Minibinder mutations against Repressor

The target is Repressor, with this sequence: MTFDYSSLNGRIIEKFGSQYNFAREMGLSERSISLKLNGKVGWKQAEIAKAVSILGIETADIPRYFFNLQVQNN

The starting minibinder: DEEEEEEEEEEEEEEGDSPISRKIRELRILKRAAKKQIRLFRRQGDPNSSQAKILKSNAKSLLELIYSIIEELSQ

Backbone model:
């Protein structure tokens, strides 16, 4: 059971071209962003707030991008 | 029988797209997501597992976001 960040990653590529560019805009290391997008580290509230602002994500869509839990049956 | 339908939410029949109404809708969506995460955290067999810690951390962040929106509504 993991968080699914595929939609968020797609938005990042659409808006910034790479996770690296997004990390720079966020003020975080590329490693930190990679760990978060792979579900290894959680998101802080301030990080979510900044990400939704620079990615243009509506508040109603936040669960789809940041809190989308995937049920694993494998 | 003749005047019992006054307690329902009748505002949706008009254009009630106010900033406050939008924030309340957003809060309902976020609250539902938070309840799901908390429920799943409670079902973890090991509260110290990596999955449990991530669920707890993300749930805390989501709750903090919800409280931030509630604070905005109190202005």
């Amino acid at each position: 059971m993991t968080f699914d960040y595929s939609s968020l990653n797609g938005r990042i590529i659409e808006k910034f071209g790479s996770q690296y560019n997004f990390a720079r805009e966020m003020g975080l290391s590329e490693r930190s962003i990679s760990l978060k997008l792979n579900g290894k580290v959680g998101w802080k509230q301030a990080e979510i707030a900044k990400a939704v602002s620079i990615l243009g994500i509506e508040t109603a869509d936040i669960p789809r991008y940041f809190f989308n839990l995937q049920v694993q049956n494998n | 029988d003749e005047e019992e339908e006054e307690e329902e939410e009748e505002e949706e029949e008009e254009e009630g797209d106010s900033p406050i109404s939008r924030k309340i809708r957003e809060l309902r969506i976020l609250k539902r997501a938070a309840k799901k995460q908390i429920r799943l955290f409670r079902r973890q067999g090991d509260p110290n597992s990596s999955q449990a810690k991530i669920l707890k951390s993300n749930a805390k962040s989501l709750l903090e976001l919800i409280y931030s929106i509630i604070e905005e509504l109190s202005q």

All structures and binding effects here come from computation, not from experiment.

The first variant combines L30F, I54L and L62T. In the starting binder, the initial reference, Leu30 on helix 3 touches target Ile62 and Pro63; on helix 4, Ile54 meets target Phe3 and Lys40, and Leu62 meets target Phe67. Computed binding drops sharply, with no reliable placement of the binder. Reshaping these hydrophobic contacts may spoil the fit, but no one mutation can be blamed.

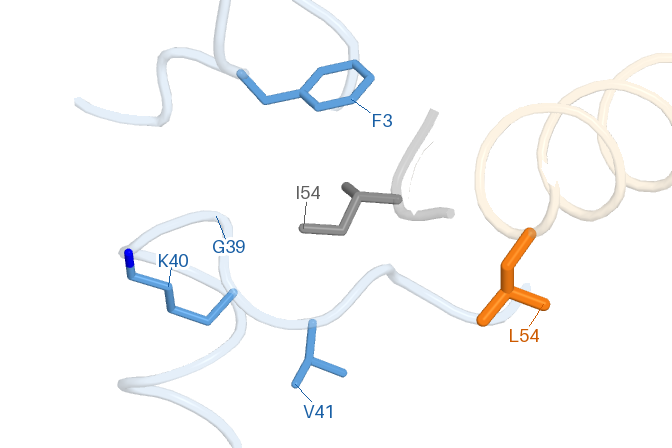
I54L overlaid on the reference pose, with the old side chain gray, the new one orange and target Phe3, Gly39, Lys40 and Val41 blue. In every panel, a dashed line is a polar contact in that particular model; the text counts only contacts that most of the models share.

L55K replaces a helix 4 leucine lying against target Phe3 and Leu69. It is expected to hurt badly. No dependable complex emerges, probably because lysine brings a charge into a hydrophobic patch.

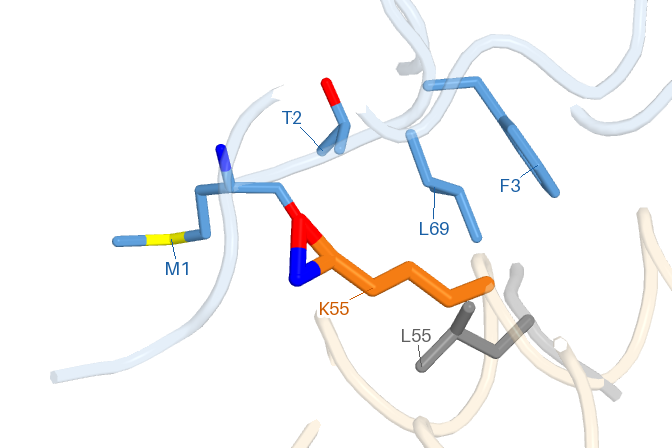
L55K with target Met1, Phe3 and Leu69.

N58V changes a helix 4 asparagine that touches target Phe3 and Phe67 and hydrogen-bonds to target Tyr5 and the Trp43 backbone. By the model, the variant is far less likely to bind. Its placement is uncertain, plausibly because valine's side chain can make neither hydrogen bond.

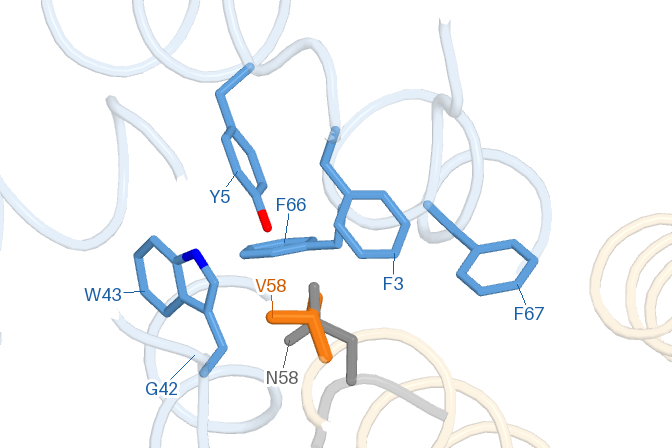
N58V among target Phe3, Tyr5, Trp43 and Phe67.

E26Y, L30Y and N58L alter that same asparagine, plus binder Glu26, which touches target Thr59 from helix 3, and binder Leu30, beside target Ile62 and Pro63. Computed binding falls steeply, leaving no trustworthy pose. Losing the asparagine's hydrogen bonds could be enough, though the tyrosines may contribute.

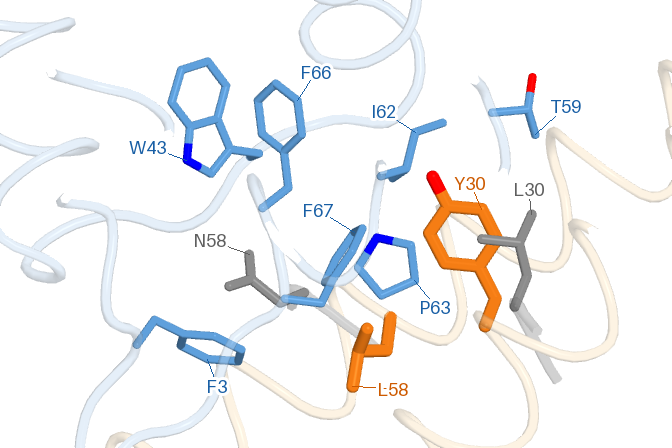
N58L and L30Y overlaid on the reference pose, near target Trp43, Ile62, Pro63 and Phe67.

N58E puts glutamate in place of the binder's hydrogen-bond partner for target Tyr5 and Trp43. Binding becomes much less likely in the model, which cannot settle on a complex. Polarity alone seems insufficient: the site probably suits asparagine's short, neutral amide, both donor and acceptor.

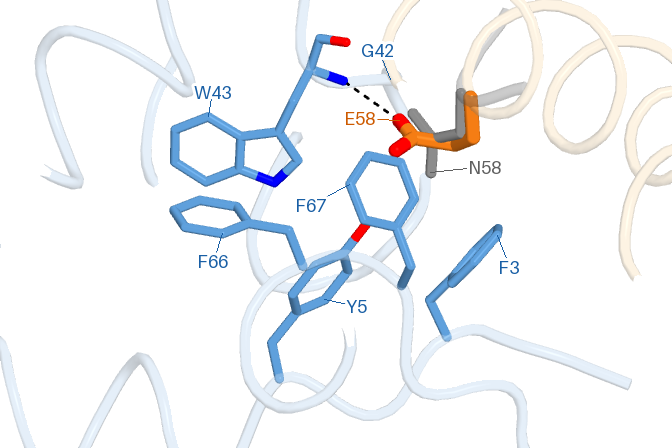
N58E beside target Tyr5, Trp43 and Phe67.

E8A, K31R and L40A come together. Binder Glu8 and Lys31 have no lasting target contact, while Leu40 on helix 3 touches target Met1 and Leu69. Computed binding goes up, and this becomes the reference. Ala40 keeps only the Met1 contact, and the other two stay off the interface, so the contacts do not explain the gain.

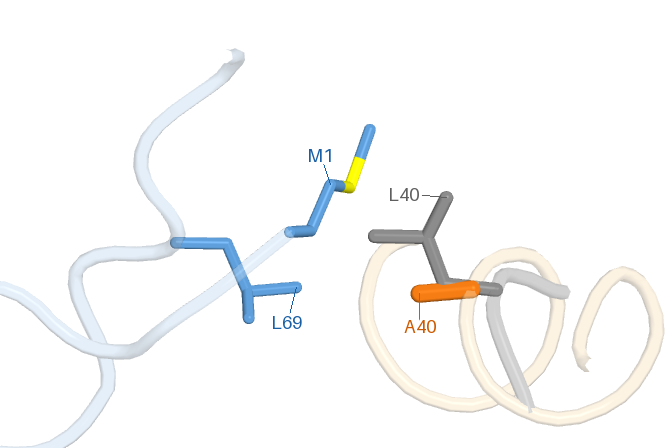
L40A with target Met1 and Leu69.

L62F enlarges the binder leucine resting on target Phe67. The mutation is expected to hurt greatly. Phe62 reaches target Pro63 as well as Phe67, but binder Ile29 loses target Ala60 and Pro63, and binder Lys36 loses target Leu69. The ring may wedge helix 3 away.

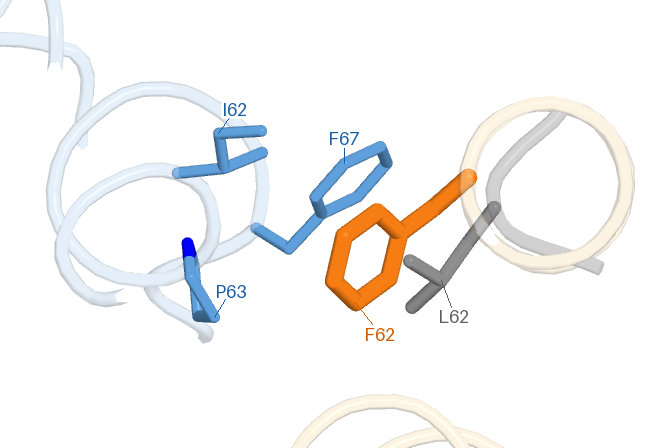
L62F near target Ile62, Pro63 and Phe67.

Q51L replaces a helix 4 glutamine that hydrogen-bonds to the backbone of target Met1. Computed binding hardly moves, and the reference stays. Leu51 only grazes Met1, and binder Lys36 loses target Leu69, suggesting that neither interaction is essential.

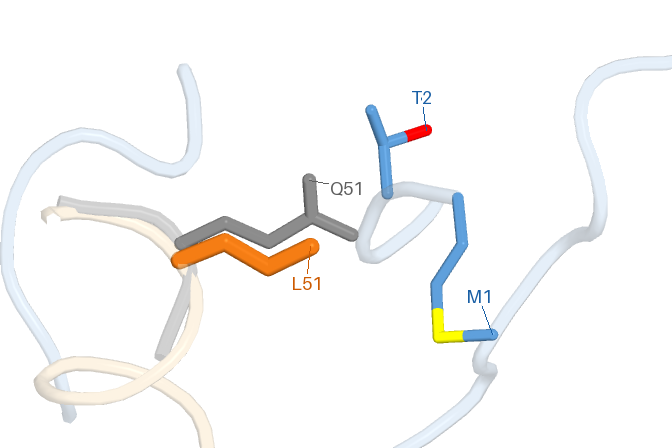
Q51L beside target Met1 and Thr2.

L55M, N58L and L62M change helix 4 residues that together cover target Phe3, Phe67 and Leu69 and bond to target Tyr5 and Trp43. The model finds binding far less likely and gives no reliable pose. This fits a need for binder Asn58, although the methionines are not tested separately.

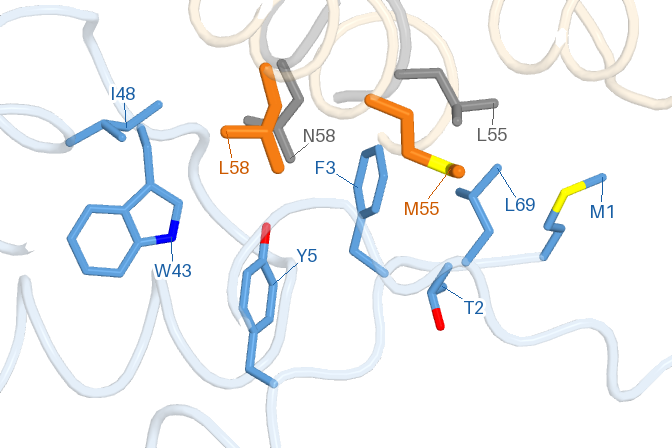
N58L and L55M with target Phe3, Tyr5, Trp43 and Leu69.

K36Y swaps a helix 3 lysine that leans on target Leu69. Predicted binding is about the same, and the mutation is not kept. Tyrosine touches Leu69 too, its ring apparently standing in for lysine's carbon chain.

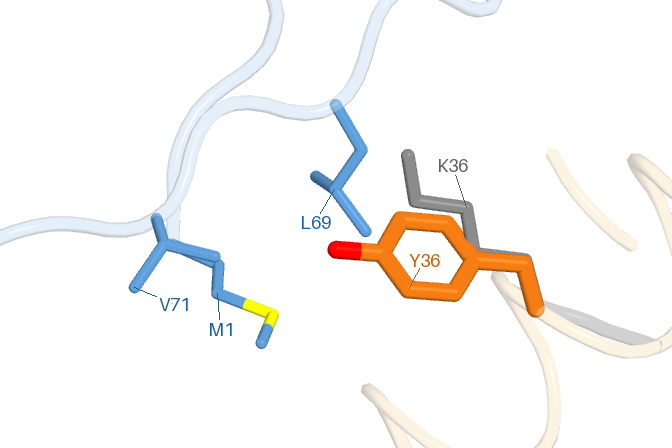
K36Y near target Met1, Leu69 and Val71.

E26Q, K36Y and Q37Y all lie on helix 3. In the reference, Glu26 touches target Thr59 and Ala60, Lys36 target Leu69, and Gln37 target Phe3, Phe67 and Leu69. Computed binding plunges, and the binder has no dependable placement. Since K36Y alone is tolerated and E26Q is conservative, crowding by Tyr37 is the likeliest cause, though unproven.

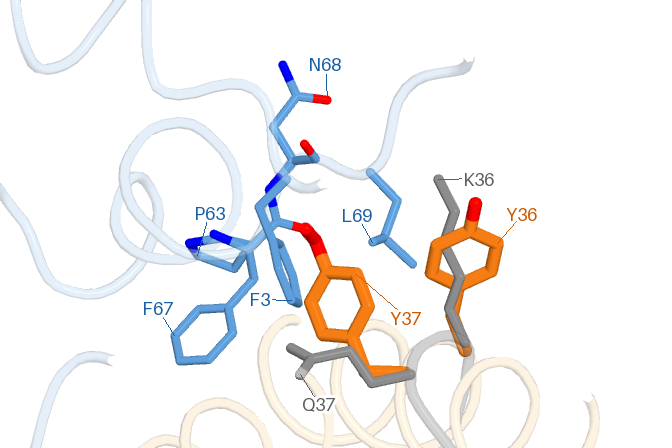
Q37Y and K36Y with target Phe3, Phe67 and Leu69.

E26A trims the binder glutamate next to target Thr59 and Ala60. It is expected to help, and the variant becomes the reference. Alanine keeps both contacts, perhaps without the cost of drawing a charged group partly out of water; it also favors a helix.

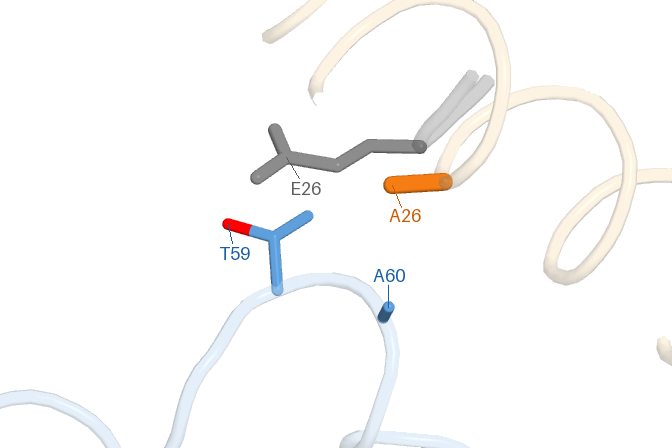
E26A beside target Thr59 and Ala60.

E15K on helix 2, with S50H and S74L on helix 4, changes residues that make no lasting target contact. By the model, this variant is more likely to bind, and all three mutations enter the reference. Binder His50 now lies against target Lys40, while Lys15 and Leu74 remain off the interface. The added contact may help, but so might altered charge or helix stability.

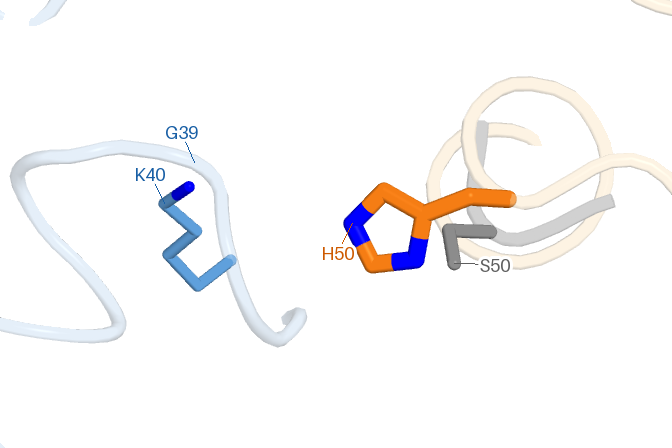
S50H with target Gly39 and Lys40.

The next variant carries I20V, A40L and S61T. Binder Ile20 has no regular target partner, Ala40 touches target Met1, and Ser61 on helix 4 sits against target Lys44 and Gln45, hydrogen-bonding to the Trp43 and Gln45 backbones. Computed binding goes down. Thr61 loses the Gln45 bond, Leu40 regains target Leu69, and binder Gln37 loses target Phe3, Phe67 and Leu69. Binder Leu55, Leu65 and Ile69 gain contacts with target Met1, Ile62 and Thr59, respectively. Either larger side chain, at 40 or 61, could be shifting the fit.

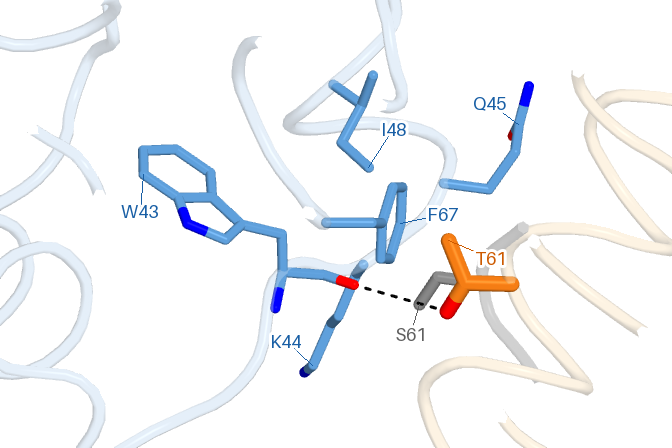
S61T among target Trp43, Lys44 and Gln45.

D1S, Q44M and I54L alter binder Asp1, in a loop off the interface, Gln44, which brushes target Met1 from helix 3, and Ile54, against target Phe3 and Lys40. Together they are expected to make little difference, so the reference holds. Leu54 keeps Phe3 and trades Lys40 for target Gly39 and Val41. Binder Met44 has no steady partner, Gln37 loses target Leu69, and Ser61 loses its packing against target Gln45. Gains and losses may cancel.

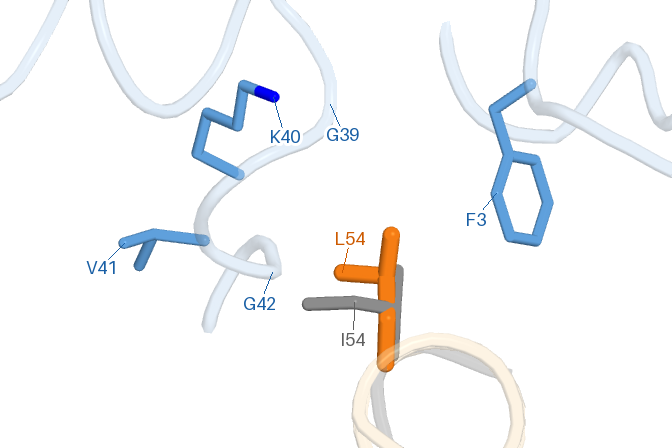
I54L with target Phe3, Gly39, Lys40 and Val41.

L30F, Q37M and E64Y replace binder Leu30, on target Ile62 and Pro63; Gln37, on target Phe3, Phe67 and Leu69; and Glu64 of helix 4, on target Gln45. Computed binding stays level, and none is carried forward. Phe30 adds target Thr59, Met37 gives up Leu69, and Tyr64 keeps Gln45. Flexible methionine may fit where tyrosine does not. With L30F and I54L each tolerated in other combinations, suspicion for the first variant falls on L62T.

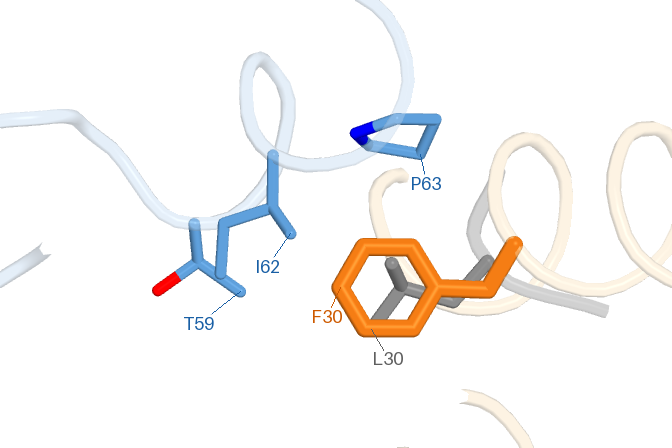
L30F near target Thr59, Ile62 and Pro63.

Q44M, now alone, replaces the binder glutamine that brushes target Met1. The model makes this variant less likely to bind. Met44 also just skims Met1, while binder Gln37 loses target Leu69 and binder Gln51 loses its bond to the Met1 backbone. The harm may be indirect, and the accompanying mutations may have offset it earlier.

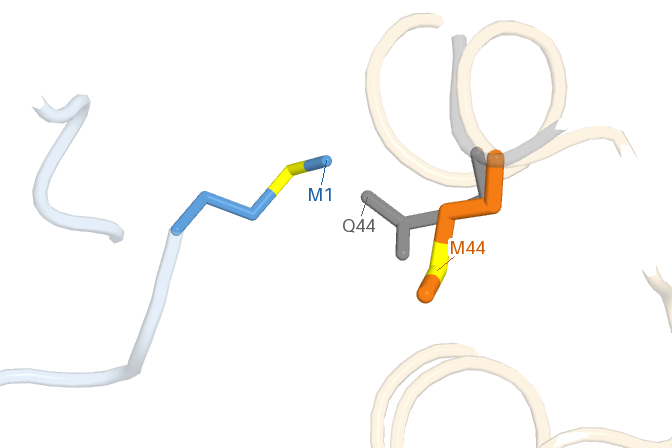
Q44M beside target Met1.

The best design carries E8A, E15K, E26A, K31R, L40A, S50H and S74L, and is predicted to be far more likely to bind than the starting one: DEEEEEEAEEEEEEKGDSPISRKIRALRILRRAAKKQIRAFRRQGDPNSHQAKILKSNAKSLLELIYSIIEELLQ

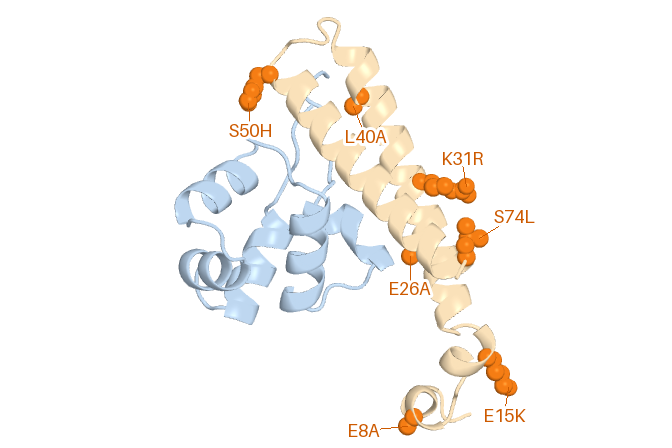
The final complex, with the target pale blue, the binder pale orange and side chains that differ from the start as orange spheres.

Against this target, the predictions favor hydrophobic cover from binder helices 3 and 4, located by small polar side chains. Leucine suits binder positions 55 and 62, facing target Phe3, Leu69 and Phe67, while binder Ile29, Leu30 and Ala33 surround target Pro63. Binder Asn58 appears central, bonding to target Tyr5 and Trp43, and every variant replacing it fares far worse. Binder Ser61 adds bonds to the target backbone, and position 37 accepts glutamine or, in combination, methionine.

At the binder's edges, the predictions favor alanine over glutamate at 26 and glutamine over methionine at 44. Ala40 and His50 are supported only as parts of groups, and positions 36 and 51 tolerate the substitutions tried alone. The model argues against lysine at 55, phenylalanine at 62 and replacing Asn58, and, less certainly, against tyrosine at 37 and threonine at 61 or 62.